How does a small helical protein grip a surface where greasy side chains lie among charged ones? That is the problem posed by this site on a DNA-binding response regulator from Comamonadaceae. Burying its leucines and methionines can pay well, but burying a neighboring charge without a partner carries a cost.

The target sequence: MPIRVLLSSKHKAVSEGIAALLRTHHDMDLVGMADGDSGTLALCDEVDPDVVLFGMHSNDAHDLTLMQQMALRHPPINTVAFCSPTDRNAIIEILDAGAKGYVSTTSSIDELMTAIRAAAAGRLYLCQSAASDMMDSVRKARSGDINVRRQLGGREEQVLRLIADGYSSKEIARNLQIAPSTVEVHRRNIMRKVGLHKVADLTRYAIRNQMVSI

The starting minibinder, a pair of helices: SAEEMERLYEEFVEILQRHFEREREIERALPGASPEARRAAYAVIFKRFRREVHDVLERMEAVAAQ

Co-folded model of the target and the binder:
Amino acid sequence: MPIRVLLSSKHKAVSEGIAALLRTHHDMDLVGMADGDSGTLALCDEVDPDVVLFGMHSNDAHDLTLMQQMALRHPPINTVAFCSPTDRNAIIEILDAGAKGYVSTTSSIDELMTAIRAAAAGRLYLCQSAASDMMDSVRKARSGDINVRRQLGGREEQVLRLIADGYSSKEIARNLQIAPSTVEVHRRNIMRKVGLHKVADLTRYAIRNQMVSI
Amino acid sequence: SAEEMERLYEEFVEILQRHFEREREIERALPGASPEARRAAYAVIFKRFRREVHDVLERMEAVAAQ
């Protein structure tokens, strides 16, 4: 049974090209075309597609809202975003909006078809360039760029974590098996390095800086 | 801070990796399951994935608003 595809984009020449390609694939059925606006939702109700291929700008609030509306429908509409990202957070926003796929405008036709098939099956798809860029970014952050200095030393980070957990200096000293006076030196150095003057401010800084550990 | 934002981005990539691993586990655990049963299983883990992504994005937005 062919995958019923709705194509919605403001980019007319690209839309016509994609439509022609979809017609050459026997497992695909182009059931409608829309202009990337609110008419997309009305057409979804009319034709009931398996997948919406949505041409969008990554940081456009109207485009993201429309994708969210498709994802909130019952049953949810499977969407594949087709766009060039303008920053690395664009993919996060698109996935948060409910997309089942992300394909760059520079990706191959084979990747676009793979994304449509994955979305129809309920699986997530990210094109190869996006996946590669994410992994490269993580590797760079983990290596810490050899010449990049950490703002806090390793012991200072341990002390800050325990402050955020509500430990007193005496408790921190016991926990880390160091003198209480050493803990006070670390607290002073942390405050100086982060520009803070009060313990409450240091606690707020530690919570913000350690939100991932939640 | 820039370091705080990098940490959140690493968390997002870990969320993605876990989701793809859950998809692979479905494929291994449901050999011979119908396409409908597989889609239902994928929908469950996708709902979890969306909640995890939303949480990270909200925290990123809070950091950016500082």

All structures and binding effects here are predicted by computation, and none is measured. Each design is compared with the parent sequence, the best so far. Substitutions are always in the binder, and the partners they touch belong to the target.

We begin with E10, on the binder's first helix, which grazes the target's V138, A141 and R142. Does E10L reduce affinity?

Prediction: Yes, sharply. No reliable binding position emerges. Leucine might seem suited to valine and alanine, but it gives up a negative charge near an arginine, which may matter in this parent.

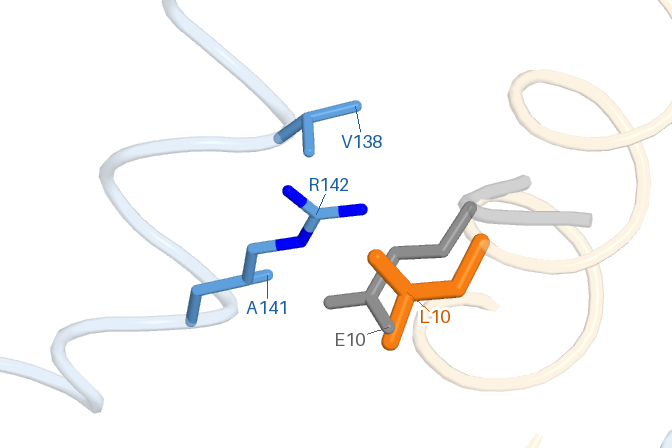
E10L overlaid on the parent's pose near V138, A141 and R142, with the old side chain gray, the new one orange and target residues blue. These views use one predicted model apiece and draw its polar contacts as dashes; the description keeps to bonds found in a majority of the models.

Binder V13 rests on target V138, while on the second helix Y42 meets G122 and R123, and F46 meets K100. Do V13I, Y42N and F46H together compromise recognition?

Prediction: Yes, severely. The model cannot place the binder with confidence. Trading two large rings for smaller, more polar groups plausibly costs packing, though we cannot single out a culprit.

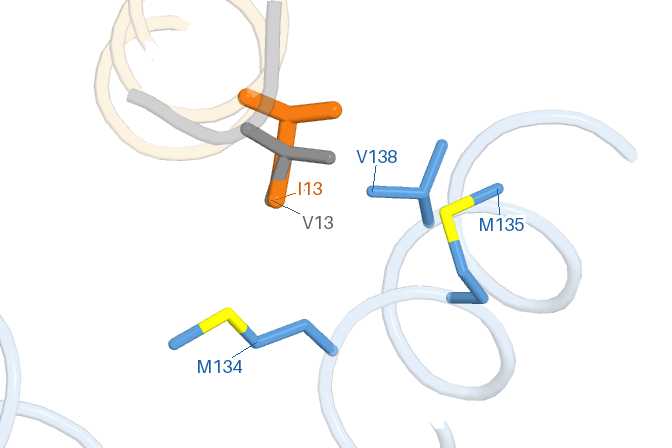
V13I overlaid on the parent's pose, beside target M134, M135 and V138.

Binder Y9 lies against R88, I92 and S137, E10 skims V138, A141 and R142, and F46 leans on K100. Does combining Y9F, E10Q and F46Y tighten or loosen the complex?

Prediction: It loosens greatly, leaving no convincing arrangement. These substitutions look conservative, yet they remove a hydroxyl and a charge and add a hydroxyl elsewhere. Any of them could matter.

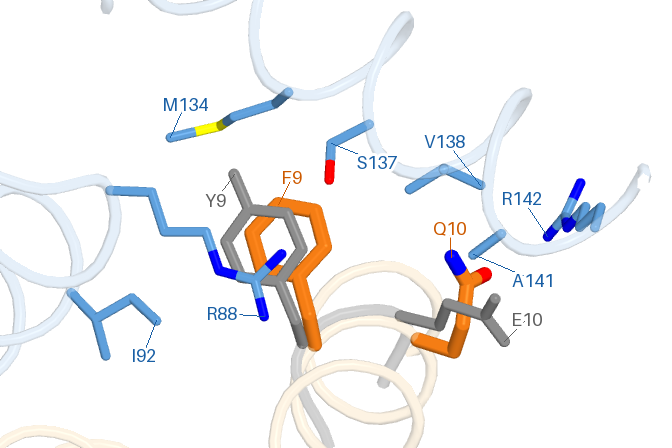
Y9F and E10Q overlaid on the parent's pose, near target R88, I92, V138 and R142.

Binder Q17 brushes M135, F46 contacts K100, and E61 has no lasting partner. Is binding worse or better with Q17L, F46M and E61I?

Prediction: Better, most likely. The binder shifts, and M46 touches L124 as well as K100, while L17 and I61 make no consistent contact. Flexible methionine may fit here better than a rigid ring, but the credit is shared. This becomes the parent sequence.

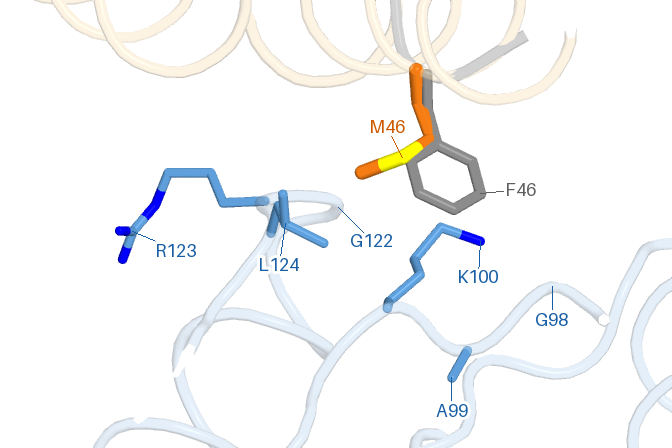
F46M among target G98, K100, G122, R123 and L124.

Binder Y9 now packs against R88, I92 and M134, and M46 against K100 and L124. E23 lies along R123 and hydrogen-bonds to the L124 backbone. Does a design with Y9F, E23Q and M46H gain or lose affinity?

Prediction: It loses heavily, with no dependable pose. Glutamine may accept the backbone hydrogen bond less well, and histidine may suit the leucine poorly, but these effects are entangled.

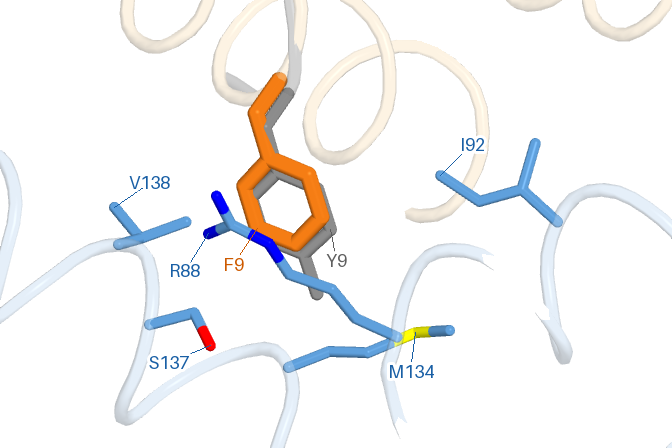
Y9F overlaid on the parent's pose, near target R88, I92 and M134.

Consider binder E23 alone, with its hold on R123 and the L124 backbone. Does E23Y reduce affinity?

Prediction: Yes, drastically. The binder finds no secure placement. A backbone hydrogen bond demands precise geometry, which a bulky, neutral ring probably cannot reproduce.

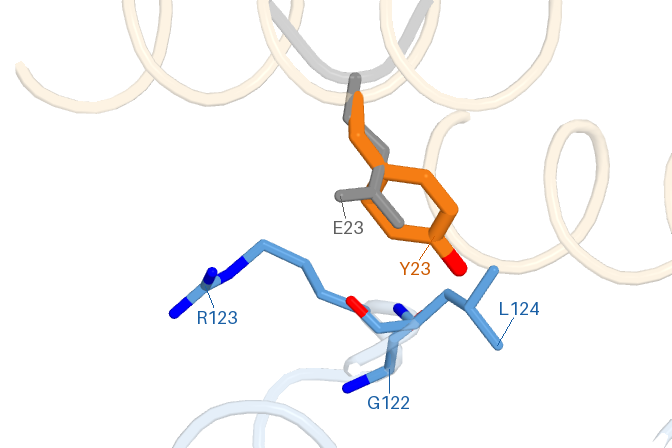
E23Y overlaid on the parent's pose, beside target G122, R123 and L124.

Binder Y9 contacts R88, I92 and M134, E10 currently lacks a regular partner, and L57 covers I92, E93 and D96. Do Y9R, E10L and L57K compromise recognition?

Prediction: No, recognition is about the same, so the parent stays. In a shifted pose, K57 keeps the leucine's contacts and adds salt bridges to E93 and D96. L10 packs on V138 and A141, and binder V53 gains L95, but R9 sits against the like-charged R88. Gains and repulsion may cancel. Notice that the earlier cost of E10L seems to depend on context.

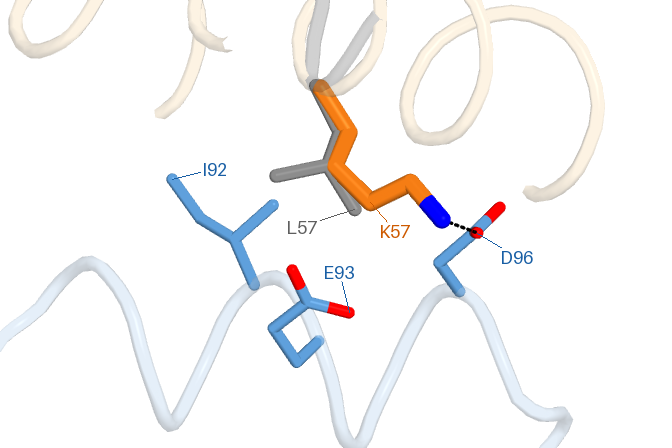
L57K beside target I92, E93 and D96, with the old binder overlaid on the new pose.

Binder V13 touches V138, F20 touches L124, and R50 touches G98. Do V13M, F20L and R50S tighten or loosen the complex?

Prediction: They loosen it greatly, and its geometry becomes uncertain. Shrinking two side chains may leave gaps while the longer methionine crowds its neighbors.

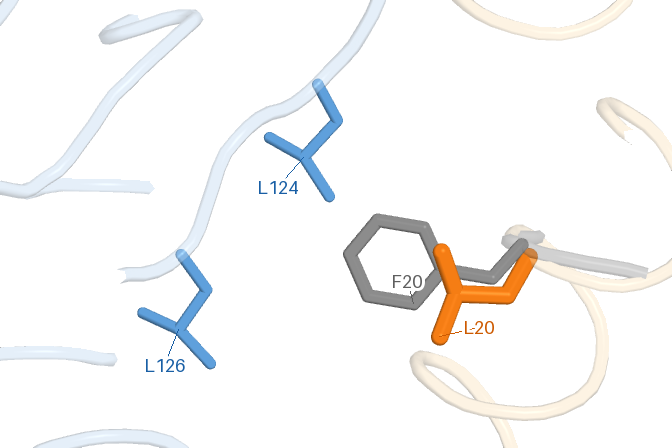
F20L overlaid on the parent's pose, near target L124 and L126.

Binder Y9 and F12 share I92 and M134, with Y9 also reaching R88 and F12 reaching L95. E23 holds the L124 backbone. Is binding worse or better with Y9E, F12I and E23V?

Prediction: Much worse, most likely, with no credible pose. Glutamate could in principle pair with R88, but two rings leave a hydrophobic patch, and valine's side chain cannot hydrogen-bond.

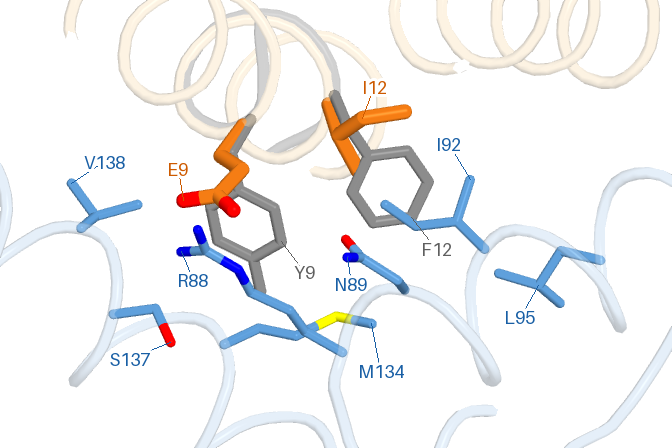
Y9E and F12I overlaid on the parent's pose, near target R88, I92, L95 and M134.

Binder L16 lightly touches L124, L126 and M134, Y42 lies over G122 and R123, and Y9 sits by R88, I92 and M134. Do Y9F, L16I and Y42V gain or lose affinity?

Prediction: They lose a great deal, and the binder has no settled position. Isoleucine and valine branch close to the backbone, which may strain the helices. Y9F again appears only in company, so its own effect remains unknown.

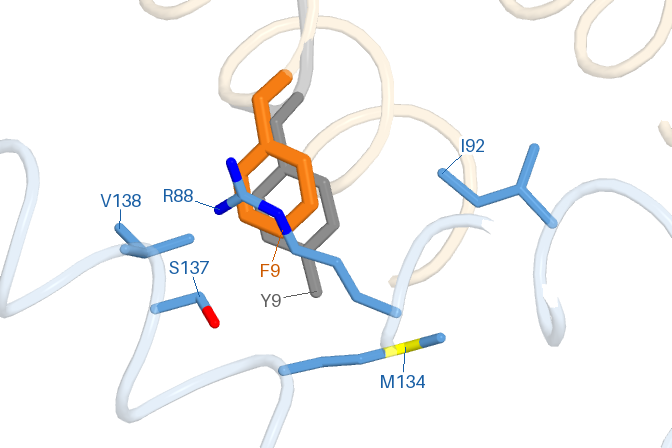
Y9F overlaid on the parent's pose, beside target R88, I92, M134 and S137.

Binder A29, late in the first helix, makes no persistent contact with the target. Does A29R reduce affinity?

Prediction: No, it raises it. R29 has no regular partner either, although binder L17 now packs on M135. The effect is presumably indirect, since no contact at the substituted position explains it. A29R joins the parent sequence.

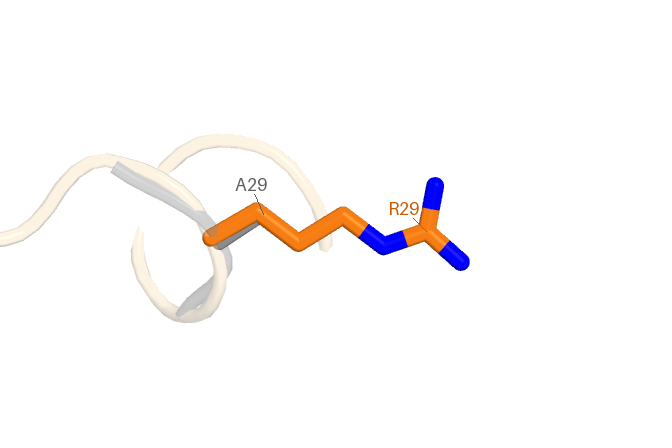
A29R, with the old binder overlaid on the new pose and no target residue close enough to draw.

Binder H19 rests against the target's L124. Does H19N compromise recognition?

Prediction: Yes, badly. The complex still forms in the model, but N19 only grazes L124. Histidine's flat ring probably covers the leucine in a way the shorter amide cannot.

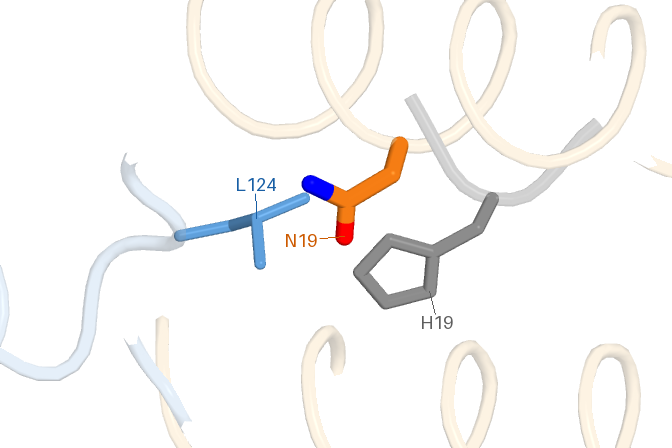
H19N beside target L124.

Binder E3 has no stable partner, Y9 packs on R88 and I92, and L16 skims L95, L124, L126 and M134. In the model, do E3V, Y9L and L16Y tighten or loosen the complex?

Prediction: They loosen it greatly. Y16 packs on L124 and L126, and binder M60 gains N89, but L9 makes only glancing contacts and V3 none that last. Weaker packing at position 9 may outweigh the additions, a reminder that new contacts guarantee nothing.

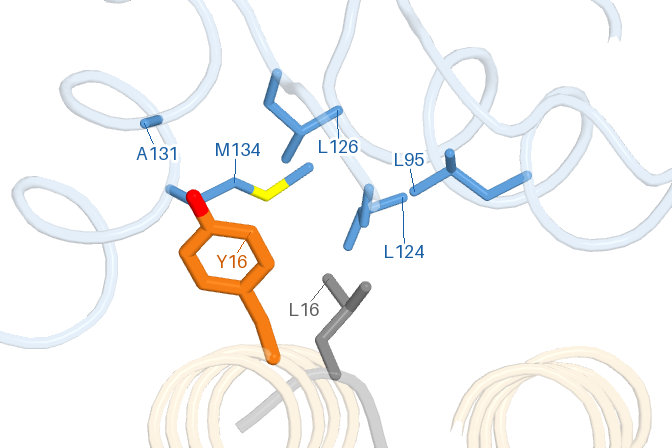
L16Y among target L95, L124, L126 and M134.

Binder E23 engages R123 and the L124 backbone, R24 lies against D165, and M46 spans K100 and L124. Is binding worse or better with E23Q, R24Q and M46H?

Prediction: Far worse, most likely. No trustworthy pose remains. Both glutamines erase a charge beside an opposite one on the target, which may contribute, as may the loss of methionine.

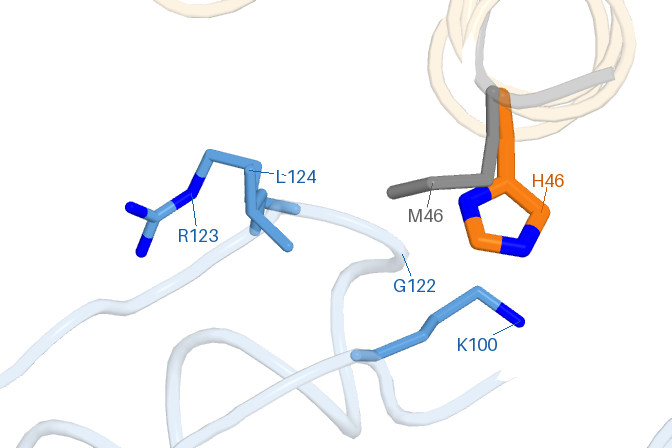
M46H overlaid on the parent's pose, near target K100, R123 and L124.

Binder F12 nestles against I92, L95 and M134, L17 against M135 and A200, and R39 against A121. Do F12Y, L17M and R39S gain or lose affinity?

Prediction: They lose substantially, and the model offers no firm placement. A hydroxyl pushed among hydrophobic residues is one plausible cause, though the other substitutions cannot be cleared.

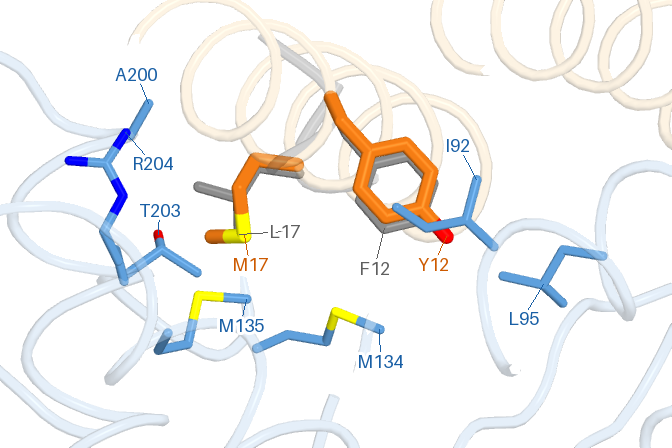
F12Y and L17M overlaid on the parent's pose, near target I92, L95, M134, M135 and A200.

Binder E21 just reaches G166, V44 has no consistent partner, and L57 covers I92, E93 and D96. Do E21Q, V44E and L57K reduce affinity?

Prediction: No, they raise it, and all are kept. Q21 hydrogen-bonds to the A164 backbone and packs on D165 and G166. K57 retains its packing and forms salt bridges with E93 and D96. E44 stays uninvolved, and binder V13 loses M135. Better pairing with these acidic patches probably helps, though no substitution is tested alone.

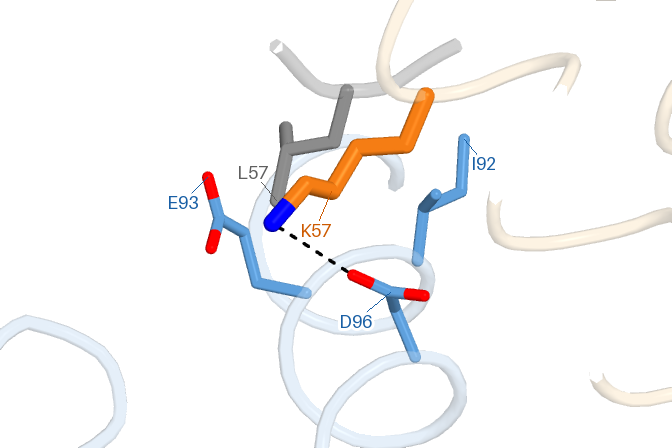
L57K beside target I92, E93 and D96.

This design is the best overall. It carries Q17L, E21Q, A29R, V44E, F46M, L57K and E61I, and is predicted to bind far better than the start, with a confidently modelled interface.

Its sequence: SAEEMERLYEEFVEILLRHFQREREIERRLPGASPEARRAAYAEIMKRFRREVHDVKERMIAVAAQ

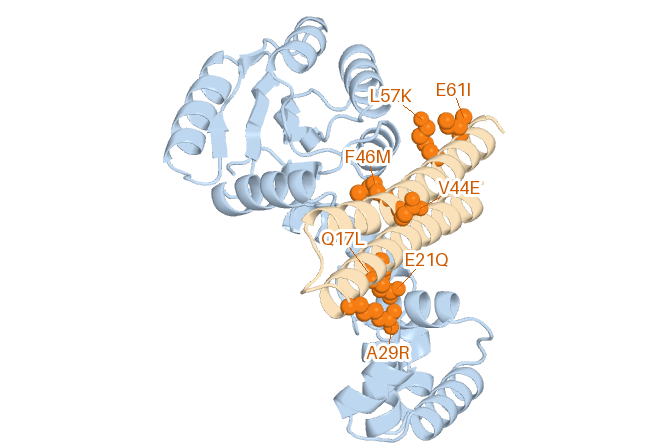
The final complex, with the target pale blue, the binder pale orange and side chains that differ from the start as orange spheres.

So what does this target want? The predictions favor hydrophobic cover for its I92, L95, M134, M135 and V138, supplied by binder Y9, F12, V13, L17 and V53. They favor surrounding target L124 with binder H19, F20, M46 and F49, while E23 holds its backbone and Y42 covers G122 and R123. Single substitutions argue most directly for the ring at 19 and the glutamate at 23.

Around that core, the modelled interface pairs opposite charges: binder E6, E10 and E14 meet target R88, R208 and R204, while binder R24, R28 and K57 meet D165, E171 and the E93 and D96 pair. Binder Q21 supplies a neutral hydrogen bond. The predictions discourage shortening position 19 or putting a bulky ring at 23. Less certainly, they warn against shrinking the aromatic contacts, adding polar groups to the core, or setting a positive charge against target R88.